# Fitting a helical minibinder to carbon monoxide dehydrogenase

The surface this binder covers on bacterial carbon monoxide dehydrogenase is a largely hydrophobic stretch of β-strands, bordered by loops and by a helix bearing both greasy and charged side chains. The 87-residue minibinder lays its third helix across the strands, its first along the bordering helix, and its second against the loops.

Target sequence: MKLEGSHTFKNISRQEVWDLLMDPDVIAKVMPGCEKMEPVGDDSYEAVLTVGFAAIKGKYTSKITLFDKNPPERYKLRVEGKGARGFLNGEVTITLEEKGGDTLLHYVAENQIGGPIAAVGQRLVGSAARMIVNQGFKALEKQFAERRKNR

Starting binder: SDKEEKDDKVAKILVDAYQEQIEELSNGGLSLKEAIEIINKIMEKSLKKVIEVVEGDELSDLYIDAAVLFLQYFSIISLLEFIIQNN

Backbone model:
Amino acid sequence: MKLEGSHTFKNISRQEVWDLLMDPDVIAKVMPGCEKMEPVGDDSYEAVLTVGFAAIKGKYTSKITLFDKNPPERYKLRVEGKGARGFLNGEVTITLEEKGGDTLLHYVAENQIGGPIAAVGQRLVGSAARMIVNQGFKALEKQFAERRKNR
Amino acid sequence: SDKEEKDDKVAKILVDAYQEQIEELSNGGLSLKEAIEIINKIMEKSLKKVIEVVEGDELSDLYIDAAVLFLQYFSIISLLEFIIQNN
């Protein structure tokens, strides 16, 4: 399943954006719903999420690793989510392009689900991918319509 | 089929959760703490919906485990997007 987005940093150089994204404090903050974030190696962090609401009790963990760095242009995040009956692995590719005094950030995120949940998870991936593509086309059409209106 | 329809219902809940996170986090003036609170609230609400959809299904535990992992993953991406846009 593919997710992507972009952002333009006005009047911020590519190196400055790179330095922000490499800050361990920023990396630690991308783990929502966790009570604790622990470094487990260079560029690696592990968090524990305990789900104790409704009819669910379980321990779910995530590990984030930065890798394939090409400073100040590109790097990847590996997200490894584990539960009792399976896993979800994601990979985010982040690229920075300098545009005059600005920096364009683009990201692409893909995931893979496996283990005992794979049969259910693969069907969910297929259904979700179709829905995201359809939503993306609708959002793009809306942006073009708004731009024509504002000309 | 009933299985395909259930898969679509669960997938819709997960994708809608991601979309809602992105939309809510696009509002200005949010602190990081507030963004995390919004993400967690949406994640919890969405998981409750998944539980209701799959209640009684022989594979309900597998659906729920998959949903938790998807919601966590989407929440990480949503928070990354928020951090990127607010710096």

Every structure and binding effect here is a prediction model's estimate, and none is a measurement. Each variant is built on, and compared with, the best design so far, called the reference. When mutations arrive together, their separate effects can only be inferred.

## The first and third helices

The D7M, A11E, L69Y variant is predicted to bind far more weakly than the reference. The model cannot place it reliably, so only the old contacts offer clues. Binder Asp7 forms a salt bridge with target Arg123, which methionine cannot keep. Binder Ala11 sits against target Ser127, Ala128 and Met131, probably tight quarters for glutamate, while binder Leu69 nestles by target Gly81 and Leu88.

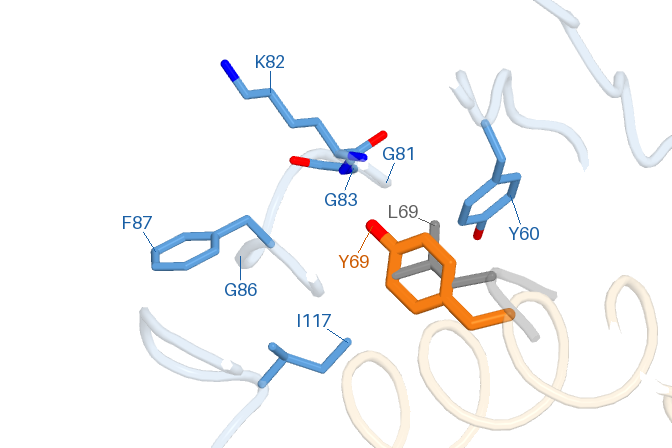
L69Y near target Tyr60, Gly81, Lys82 and Phe87, with the old side chain gray, the new one orange and target residues blue. In every panel, a dashed line is a polar contact in that particular model; only those that persist from model to model count as bonds in the text.

If the binder takes Y63I, D65I and A66V, its predicted binding falls sharply, again with no dependable pose. Binder Tyr63 hydrogen-bonds to target Arg123, and binder Asp65 engages target Tyr60 and Arg85. Isoleucine can make none of these polar bonds. Binder Ala66 only grazes the target.

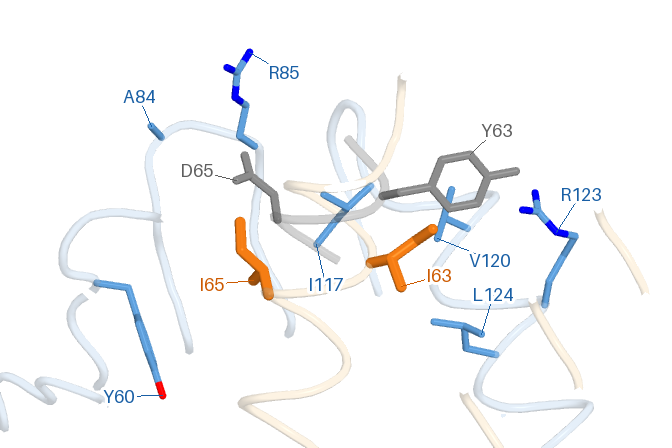
D65I and Y63I among target Tyr60, Arg85, Val120, Arg123 and Leu124.

In the model, Y18V with F70N and E81S appears to compromise binding. Binder Phe70 fills a greasy hollow including target Leu88, Ile113 and Val125, which the small, polar asparagine hardly reaches. Binder Ser81 loses the hydrogen bond to target Tyr107, and binder Val18 trades target Leu3 for Ile132.

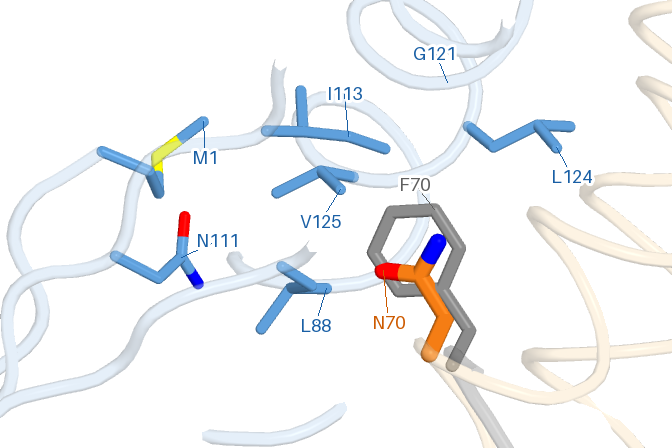
F70N beside target Leu88, Ile113, Leu124 and Val125.

Following V15E, Q72G and F74W, predicted binding is greatly reduced, and the placement is uncertain. Glutamate may bury a charge where binder Val15 meets target Ala128, Met131 and Ile132. Glycine gives up binder Gln72's hydrogen bond to target Ser62, and tryptophan adds bulk where binder Phe74 meets target Met1 and Leu3.

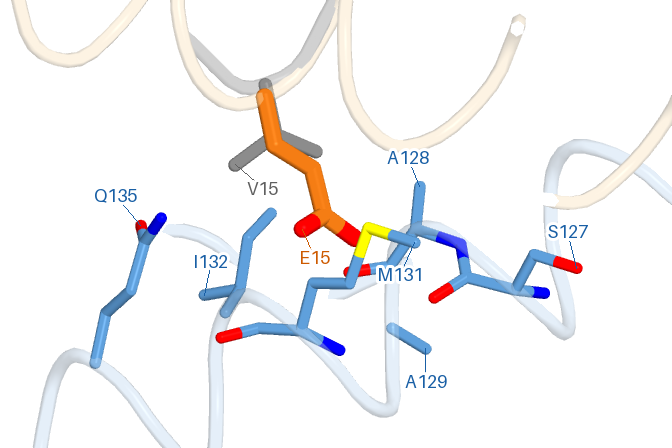
V15E, laid onto the reference pose, near target Ala128, Met131 and Ile132.

## Across the strands

For the V68N, L80M variant, computed binding is much weaker. Binder Met80 reaches target Val92 and Tyr107, and binder Asn68 touches target Ile56 as well as Tyr60, so local contacts do not explain the drop. Asparagine may be too polar for those neighbors, and the binder's second helix loses contacts with target Gly33 and Phe53.

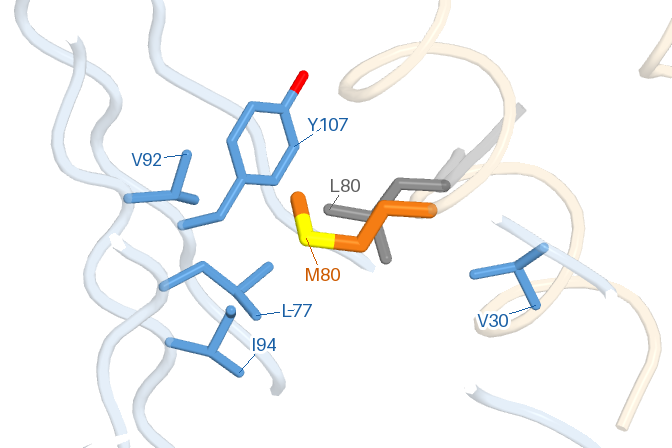
L80M near target Leu77, Val92 and Tyr107.

With L69Y and Q72F, the binder is expected to hold the target far less tightly. Binder Tyr69 gains hydrogen bonds to the backbone of target Gly83 and Gly86, while binder Phe72 reaches target Pro32 but cannot bond to Ser62. Binder Tyr18 and Ile77 both leave target Leu3, suggesting that the added rings disturb the wider fit.

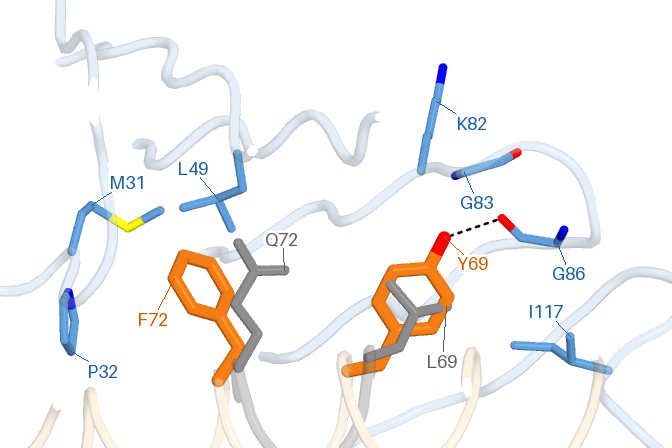
L69Y and Q72F with target Pro32, Leu49, Gly83 and Gly86.

The combination Y63I, Y73V and F74V appears to damage predicted binding severely, leaving no trustworthy pose. Binder Tyr73 normally lies against target Val79, Leu88 and Asn111 and hydrogen-bonds to the backbone of target Glu110. Swapping these aromatics for shorter, branched side chains probably leaves gaps and suits the helix poorly.

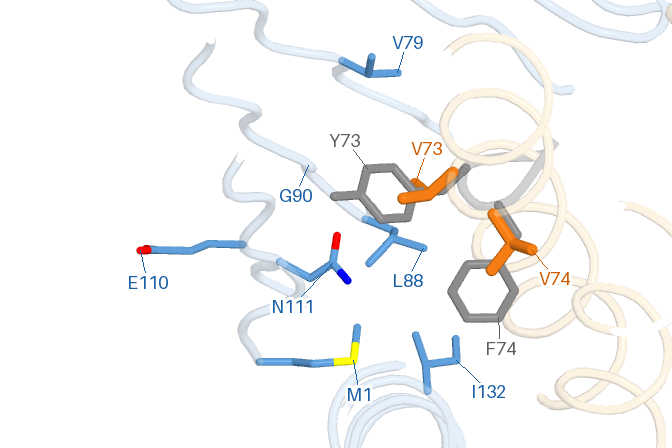
Y73V and F74V over target Met1, Val79, Leu88 and Glu110.

After A11D, Y63R and Y73R, modelled binding drops steeply, and the complex cannot be positioned with confidence. Each mutation brings charge to a largely nonpolar contact, and binder Arg63 could also be repelled by target Arg123.

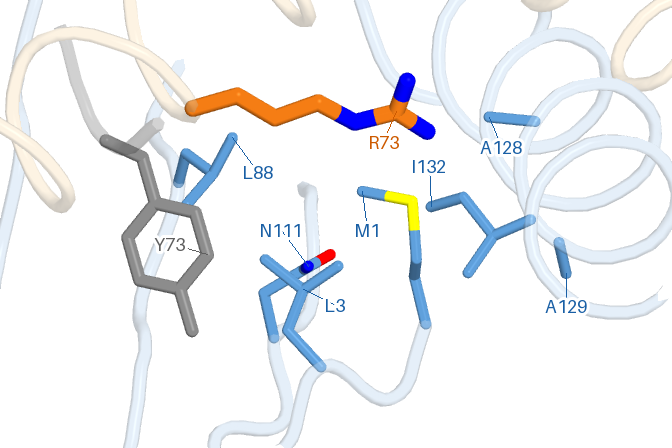
Y73R, laid onto the reference pose, near target Met1, Leu3, Leu88 and Asn111.

## The end of the third helix

The L80A, Q85H variant has weaker predicted binding than the reference. Binder Leu80 only brushes target Leu77, Val92 and Ile94, and alanine withdraws from them. Binder His85 fails to keep the glutamine's contact with target His7, so this end may be less well anchored.

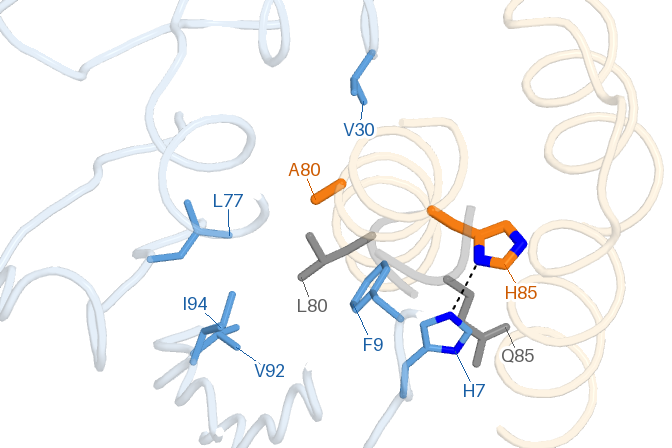
Q85H and L80A near target His7, Leu77, Val92 and Ile94.

Given Q19K and Q85K, the binder is predicted to bind more strongly, and this variant becomes the reference. The lysines' contacts do not explain why: binder Lys19 only skims target Gln135, as the glutamine did, and binder Lys85 loosens the contact with target His7. Elsewhere, binder Leu62 gains target Val120 and binder Val68 gains target Ile56.

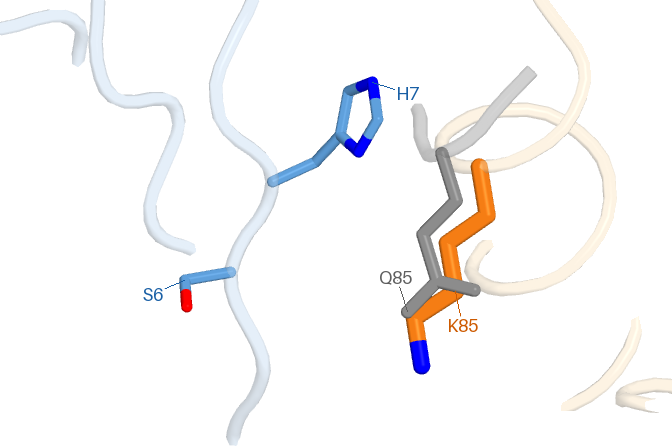
Q85K beside target Ser6 and His7.

## The loops and the middle of the site

Together, A11G, N40Y and Y73H appear to weaken computed binding greatly. The binder shifts on the target, and its Gly11 loses the alanine's snug fit against the target helix. Binder Tyr40 finds target Leu49 but gives up a hydrogen bond to the backbone of target Gly52. Binder His73 keeps target Val79 and Leu88 but loses the bond to Glu110, presumably for lack of reach.

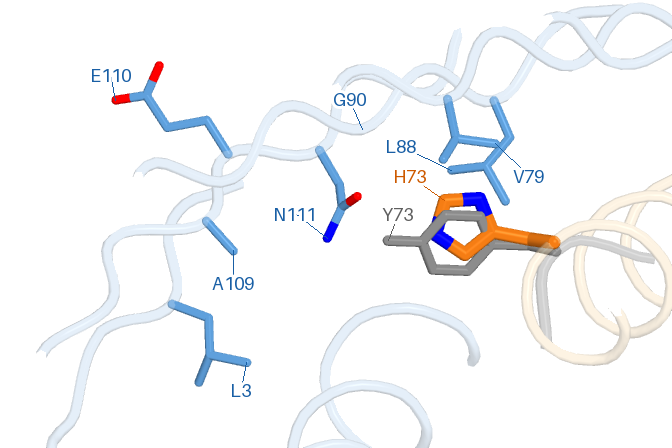
Y73H with target Val79, Leu88, Glu110 and Asn111.

Following I51A and D61A, predicted binding is reduced. Binder Ala51 actually gains contact with target Ile56, and binder Ala61 still touches target Arg85. The loss of negative charge near that arginine may matter, although binder Asp61 shows no salt bridge to it.

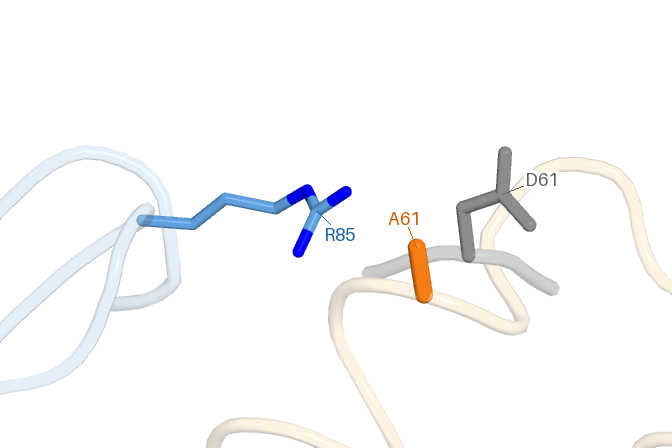
D61A next to target Arg85.

## Along the target's helix

For the D8N, E44K variant, modelled binding is weaker. Binder Asn8 keeps the hydrogen bond to target Ser127 but loses the salt bridge to Arg130 and the contact with Met131. Binder Lys44 largely lets go of target Phe53.

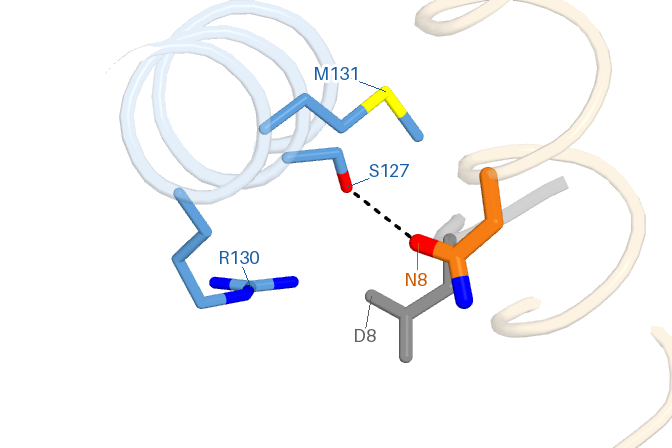
D8N facing target Ser127, Arg130 and Met131.

If the binder carries K3Q, D8N and E81D, it is expected to bind more strongly, and these mutations join the reference. Binder Lys3 puts a positive charge close to target Arg123, whereas glutamine offers a hydrogen bond, a plausible source of the gain. Binder Asp81 keeps the bond to target Tyr107 and nestles against it. Binder Asn8 makes the same trade as before, so the Arg130 salt bridge seems dispensable in this company.

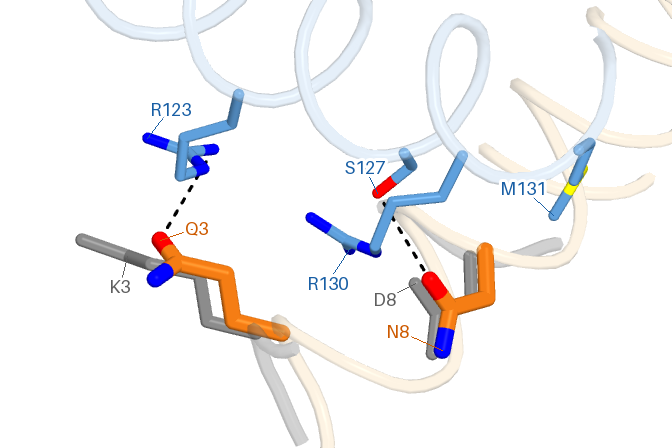
D8N and K3Q along target Arg123, Ser127, Arg130 and Met131.

In the predictions, A66V with F70L appears to boost binding, and both are carried forward. Binder Val66 settles against target Ile117, Val120, Gly121 and Leu124, where alanine fell short. Binder Leu70 touches less than phenylalanine did but holds target Ile113 and Val125, staying hydrophobic where the earlier asparagine did not. The pair sit one turn apart, so shrinking one may make room for the other. A66V's earlier poor showing may therefore reflect its partners, Y63I and D65I.

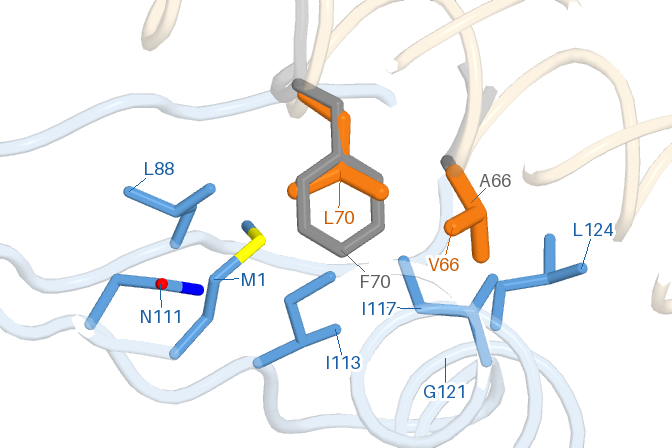
F70L and A66V against target Ile113, Ile117, Gly121 and Leu124.

After Y18W and Y63H, computed binding is far lower. Binder Trp18 keeps target Leu3 and adds Ile132, while binder His63 stays on target Val120 and Leu124 but loses the hydrogen bond to Arg123. Binder Gln3 also parts from that arginine, suggesting that Tyr63 helps organize the polar cluster there.

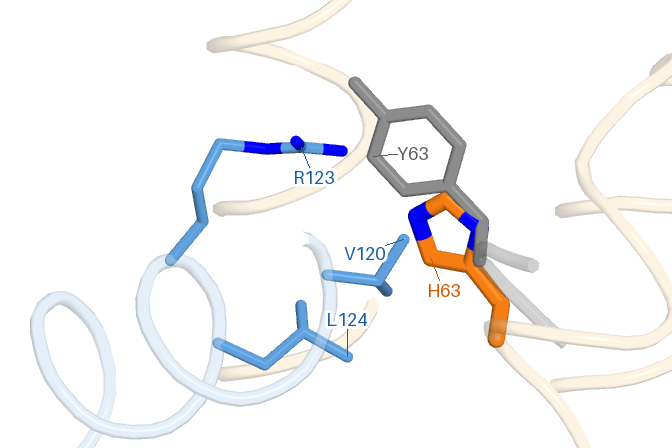
Y63H near target Val120, Arg123 and Leu124.

## The whole interface

The best design carries K3Q, D8N, Q19K, A66V, F70L, E81D and Q85K. It is predicted to bind far better than the starting binder, with a confidently modelled interface.

Final binder: SDQEEKDNKVAKILVDAYKEQIEELSNGGLSLKEAIEIINKIMEKSLKKVIEVVEGDELSDLYIDVAVLLLQYFSIISLLDFIIKNN

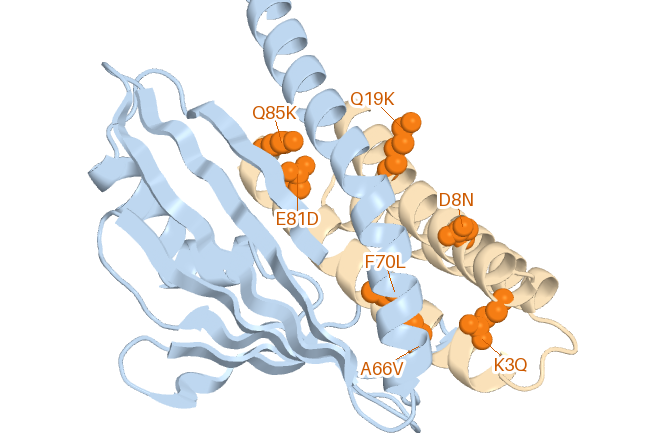
The final complex, with the target pale blue, the binder pale orange and side chains that differ from the start as orange spheres.

The predictions favor a well-fitted hydrophobic face on the binder's third helix, with Val66, Leu69 and Leu70 at its center and Phe74 beside target Met1 and Leu3. They also favor tyrosines at binder positions 63 and 73, combining nonpolar contact with hydrogen bonds to target Arg123 and the Glu110 backbone. Every variant replacing either tyrosine fares far worse, though always alongside other mutations.

Against the target's helix, the model prefers small, nonpolar Ala11 and Val15 on the binder. At the rim it favors matched polar partners: binder Gln3 and Asp7 for target Arg123, binder Asp65 for target Tyr60 and Arg85, and an acid at binder position 81 for target Tyr107.

The predictions argue against charged or small polar residues in the greasy center, positive charge beside target Arg123, and added rings at binder positions 69 and 72, even where a larger side chain picks up new contacts.